# Substitutions in a minibinder against serine O-acetyltransferase

The target is serine O-acetyltransferase from Actinomycetes, possibly a single domain of it.

Target sequence: MGIMEKLVYLRGHPLLGRAARELLLVYGVDFPKEVSLGPELQLQHRGMGTVIHPLTKIGRGVTLYHQVTIGRADAHVPWQQSKMVGIEIGDGAVLYPGVKILGGPGVTRVGESAIIAANAVVTCSVPDNEIWGGVPAKKLSDRA

Starting binder: DDDDDDDDDEFSEEERKAFYEVMEKLEALLKKLEENGNEDDDEEDAKDIRLFMDVFSELYKSNHPVVVRILIKVLKEDFKEAR

Every structure described here, and every gain, loss or lack of change, is a computed estimate rather than a measurement.

## D45T/L71A

In the starting binder, the first baseline, D45 hydrogen-bonds to target H13, and L71 rests against target A19 and L23. With both replaced, computed binding is about the same, and the baseline stays. T45 only grazes H13, while A71 keeps L23. New contacts from binder V55, E58 and V67 may offset the losses.

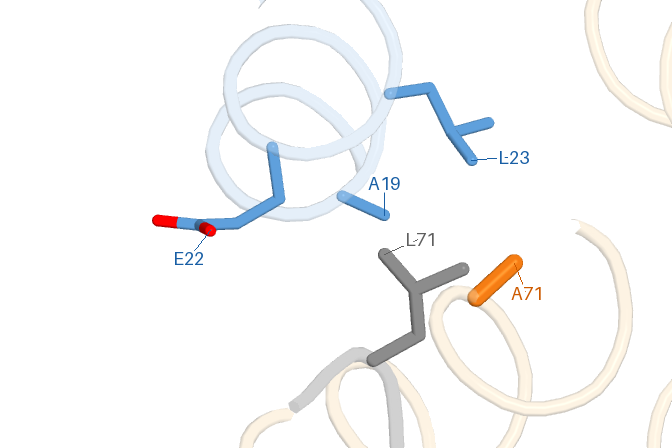
L71A beside target A19, E22 and L23, with the old side chain in gray, the new one in orange and target residues in blue. Dashes in these pictures mark polar contacts in a single prediction; the discussion ignores those that don't recur across predictions.

## V67P

V67, early in the binder's third helix, touches target V26. The proline variant is a far better predicted binder and becomes the baseline. P67 meets target L23 and Y27, while binder I70 takes over V26, and binder V55 and E58 reach target L7 and I3. Proline is well tolerated near the start of a helix, and its rigid, nonpolar ring probably seats this end against the hydrophobic patch.

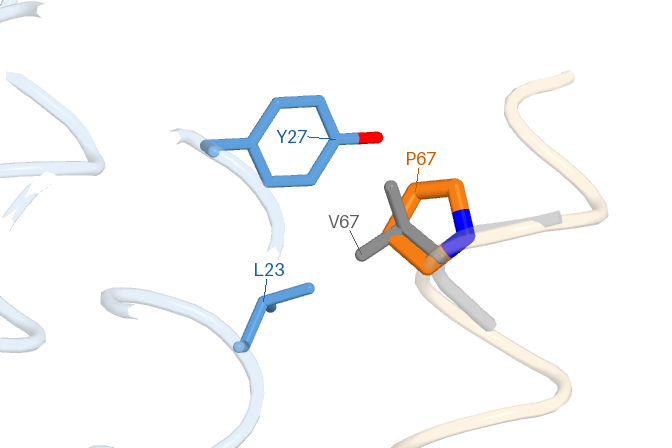
V67P with target L23 and Y27, the old binder laid onto the new pose.

## F52N

F52, in the binder's second helix, lies against target L10, L16 and A19. With asparagine, computed binding goes down sharply, and the variant is dropped. The binder can no longer be placed reliably. A small amide is presumably a poor substitute for a phenyl ring among three nonpolar side chains.

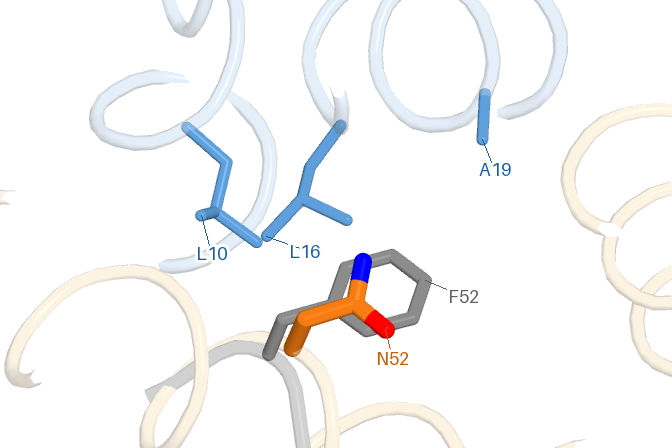
F52N with target L10, L16 and A19.

## D48A/D78E

In the second helix, D48 touches target L10 and H13; in the third, D78 forms a salt bridge with target R18. The modelled interface improves, and both substitutions are carried forward. A48 retains H13, and E78 preserves the bridge. Removing a charge beside a leucine could help, as could glutamate's longer reach, and both new residues favor helices more than aspartate does. Their contributions cannot be separated.

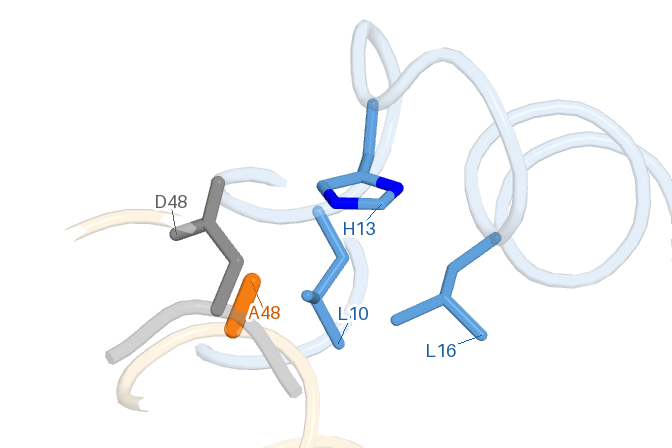
D48A with target L10, H13 and L16.

## F52Y/E58D/E77K/F79Y

Binder F52 contacts target L10, L16 and A19, E58 touches target I3, E77 pairs with target R18, and F79 rests on target L15. This variant is predicted to bind much more weakly and is discarded. Its placement is too uncertain to read contacts from. Lysine may repel R18, and the tyrosines bring hydroxyls to nonpolar surfaces, but no single substitution can be blamed.

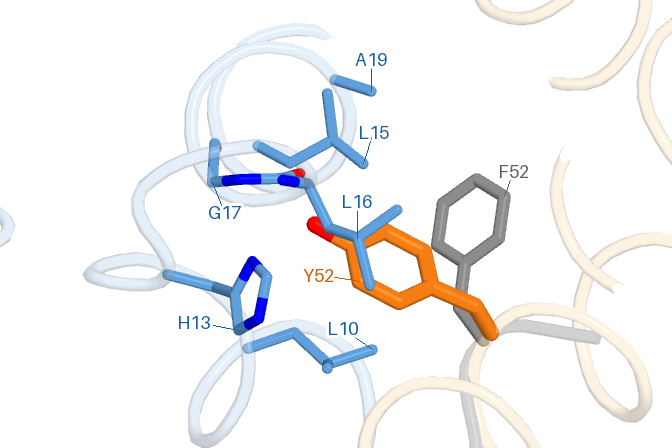
F52Y with target L10, H13, L15, L16, G17 and A19, the variant laid onto the earlier design's pose.

## I70K/L75F

Along the binder's third helix, I70 touches target V26 and L75 touches target A19. The modelled interface deteriorates greatly, so neither substitution is kept. K70 still reaches V26 and F75 adds target L16, but three binder contacts disappear: E58 with target I3, P67 with target L23, and F79 with target L15. Either the charge or the bulky ring might disturb the fit.

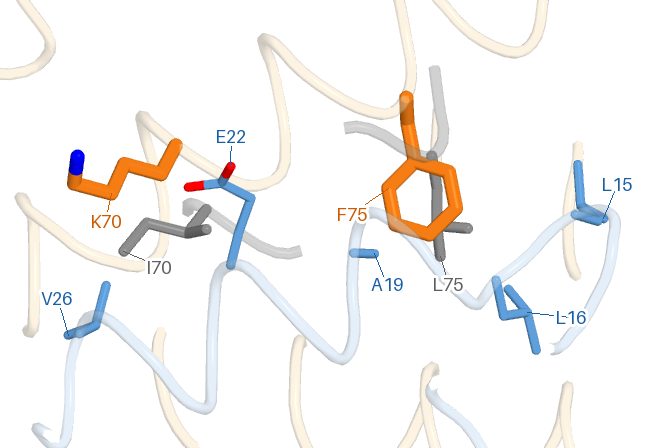
L75F and I70K with target L15, L16, A19, E22 and V26.

## I70N

Here I70, the binder's contact with target V26, changes alone. The result is a far poorer predicted binder, and isoleucine stays. No dependable binding arrangement emerges, which suggests that a polar amide cannot replace the hydrophobic contact with valine.

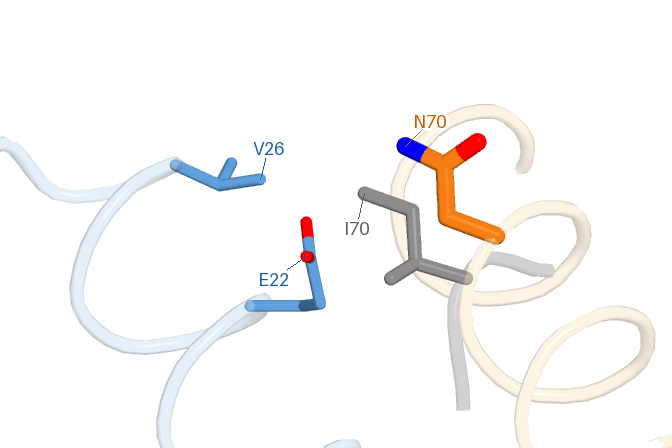
I70N with target E22 and V26.

## E77S

Binder E77 forms a salt bridge with target R18. Computed binding holds level with serine, and the baseline is unchanged. S77 hardly reaches the arginine. The bridge seems dispensable, perhaps because binder E78 also pairs with R18.

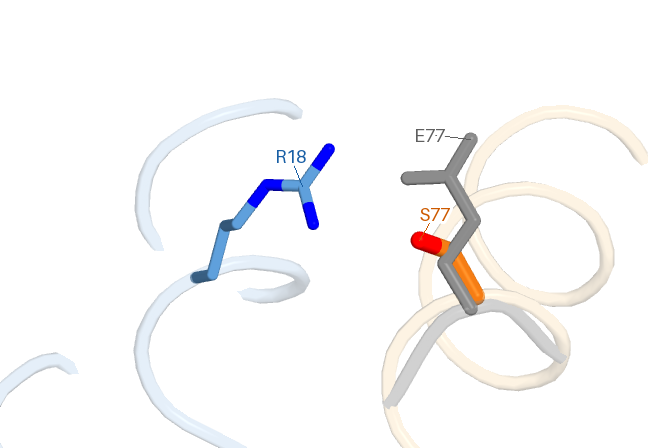
E77S with target R18.

## I70H/E78L

Binder I70 lies against target V26, and E78 pairs with target R18. Replacing both sends computed binding steeply down, and the pair is rejected. The model finds no trustworthy position for the binder. Histidine puts a polar ring beside valine, and leucine cannot form a salt bridge; either could contribute.

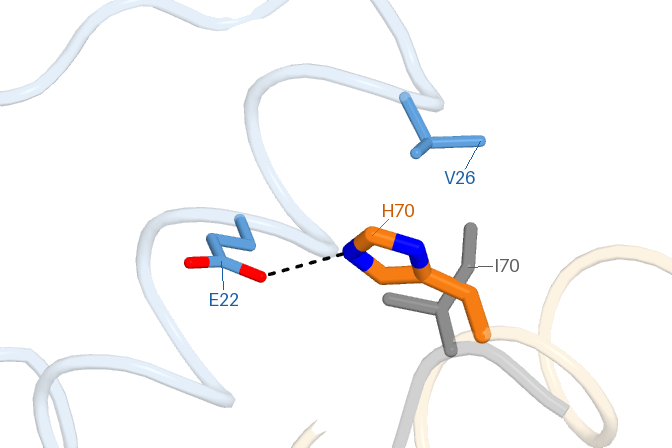
I70H with target E22 and V26.

## I70A

This substitution trims binder I70, which touches target V26, to a methyl side chain. The variant is predicted to bind far more weakly and is set aside. A70 makes no lasting contact with the target, and the hydrogen bond from binder D45 to target H13 is lost. Being nonpolar is apparently not enough here: the side chain also seems to need isoleucine's bulk.

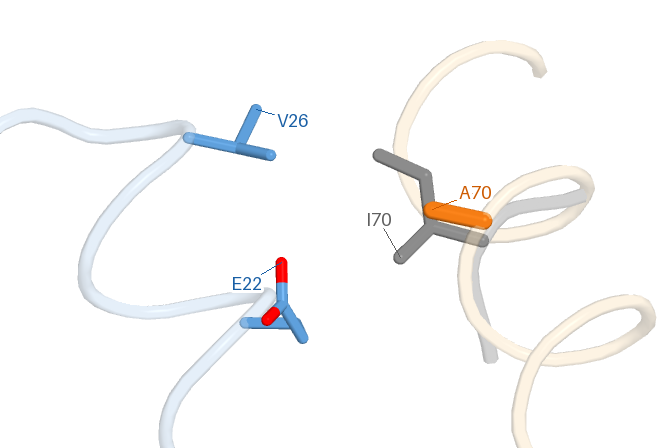
I70A with target E22 and V26.

## L51D/I70R

L51, in the binder's second helix, contacts target K6 and L10, while I70 contacts target V26. The modelled interface deteriorates severely, leaving the baseline in place. D51 only brushes L10, and R70 exchanges V26 for a salt bridge with target E22. The new ion pair probably cannot repay the lost hydrophobic contacts, though the cost cannot be divided between the two sites.

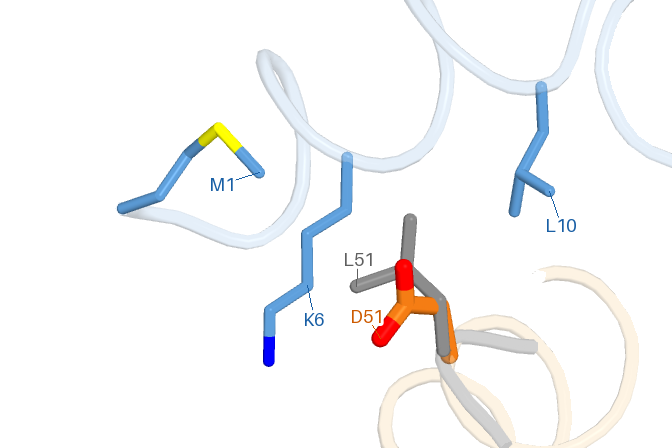
L51D with target M1, K6 and L10.

## H64E

H64 sits in the binder loop before the third helix and has no persistent target contact. With glutamate, computed binding goes up, and this variant becomes the baseline. E64 makes no persistent contact either, although binder E58 gains a salt bridge with target K6. The effect may be indirect, as the contacts at position 64 do not explain it.

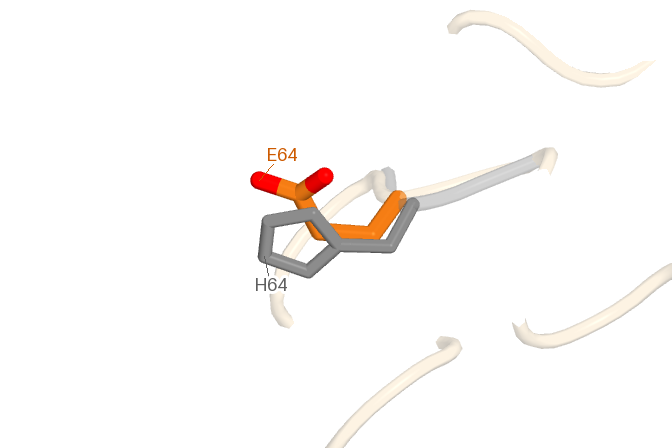
H64E, with no target residue near enough to be drawn.

## L51Y

Binder L51 rests against target K6 and L10. Tyrosine makes a poorer predicted binder and is not adopted. Y51 keeps both partners and adds target M1, but binder E58 loses its bridge to K6 and binder L75 leaves target A19. The rigid ring may gain its extra contact by shifting the rest of the interface.

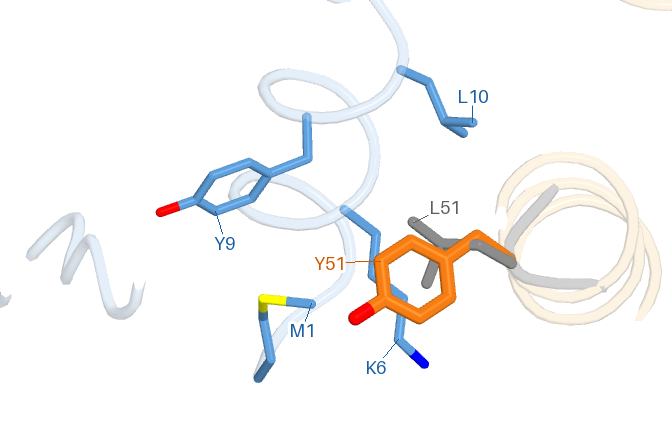
L51Y with target M1, K6, Y9 and L10.

## F52Y/V74S/L75M/F79W

Three of these binder residues meet target A19: F52, which also touches target L10 and L16; V74, which also touches target R18 and E22; and L75. The fourth, F79, rests on target L15. Computed binding goes down by a wide margin, and none of the substitutions is retained.

Y52 and M75 both miss A19, though each touches L16. S74 keeps only A19, and W79 has no stable partner. Binder E81 replaces E77 at R18, and binder E64 hydrogen-bonds to target Y27. Looser hydrophobic packing around A19 is a plausible cause, but it cannot be traced to one substitution.

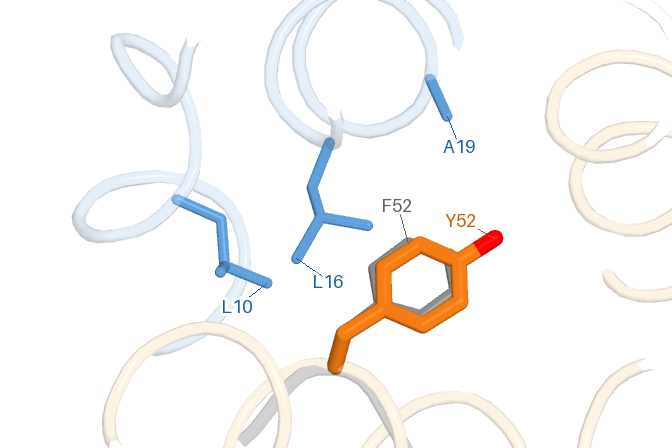
F52Y with target L10, L16 and A19.

## D7N

D7 lies in the binder's acidic N-terminal stretch and has no regular target partner. The modelled interface is essentially unchanged, and the baseline keeps aspartate. N7 has no regular partner either, so this charge probably matters little to recognition.

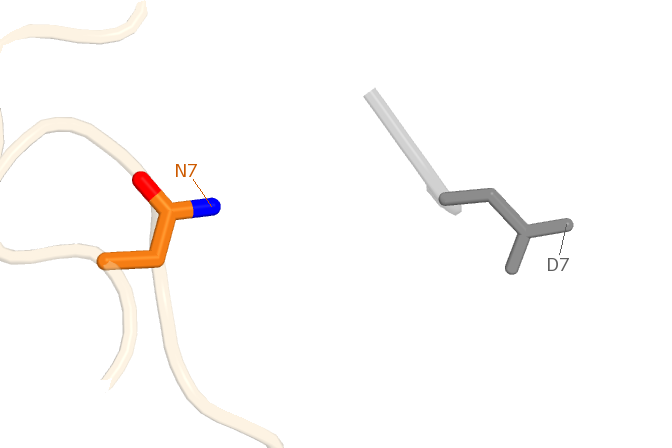
D7N, the old binder laid onto the new pose, with no target residue near enough to be drawn.

## L51M/V66A/L71A/L75M

Binder L51 touches target K6 and L10, L71 touches target A19 and L23, and L75 touches A19; V66 has no consistent target contact. The variant is predicted to bind more tightly, and all four substitutions enter the baseline.

M51 keeps both partners, A66 stays clear of the target, A71 retains only L23, and M75 spans target L15, L16 and A19. Binder V55 gains target I3 and binder E64 hydrogen-bonds to target Y27, while the E58 bridge to target K6 is among several contacts lost. Flexible methionines may follow this surface better, with the smaller A71 making room. However, L71A appeared earlier in a neutral variant and L75M in a much poorer one, so credit belongs only to the combination.

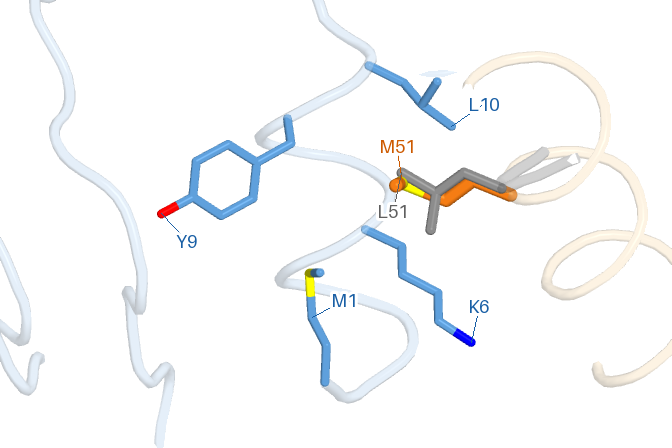
L51M with target M1, K6, Y9 and L10.

## The resulting design

The best design carries D48A/L51M/H64E/V66A/V67P/L71A/L75M/D78E and is a far better predicted binder than the start, with a confidently modelled interface.

Final binder: DDDDDDDDDEFSEEERKAFYEVMEKLEALLKKLEENGNEDDDEEDAKAIRMFMDVFSELYKSNEPAPVRIAIKVMKEEFKEAR

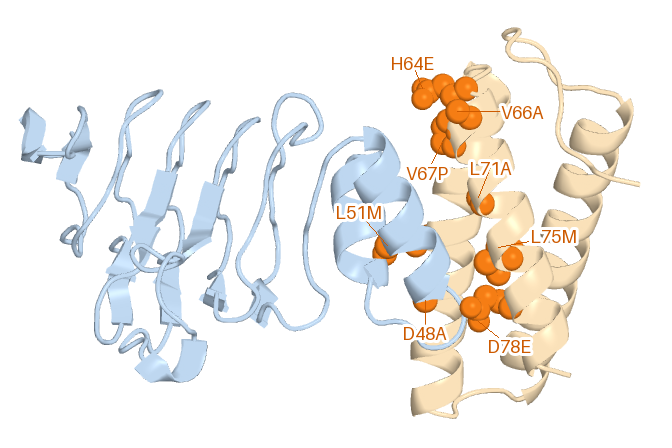
The final complex, with the target in pale blue, the binder in pale orange and side chains that differ from the start as orange spheres.

## What this target wants from a binder

The predictions favor two helices presenting nonpolar side chains to a largely hydrophobic surface. Binder F52 covers target L10, L16 and A19, supported by M51 at target K6 and L10, V55 at target I3, K6 and L7, and V74 and M75 around A19. Proline at binder position 67, beside target Y27, gives the largest predicted gain, and alanine suffices at 71, facing target L23. Position 70 favors isoleucine: every variant replacing it fares far worse, although its contact with target V26 is not evident in the final model.

Around this core, the predictions favor acidic binder residues: D45 at target H13, E64 at target Y27 and R46, and E77 and E78 at target R18, though E77 appears expendable. Binder position 48, also beside H13, accommodates alanine.

The changes to avoid are polar groups at binder position 52, small, polar or charged side chains at 70, and tyrosine at 51. In these models, an added contact or salt bridge is a poor trade when it disturbs the hydrophobic fit.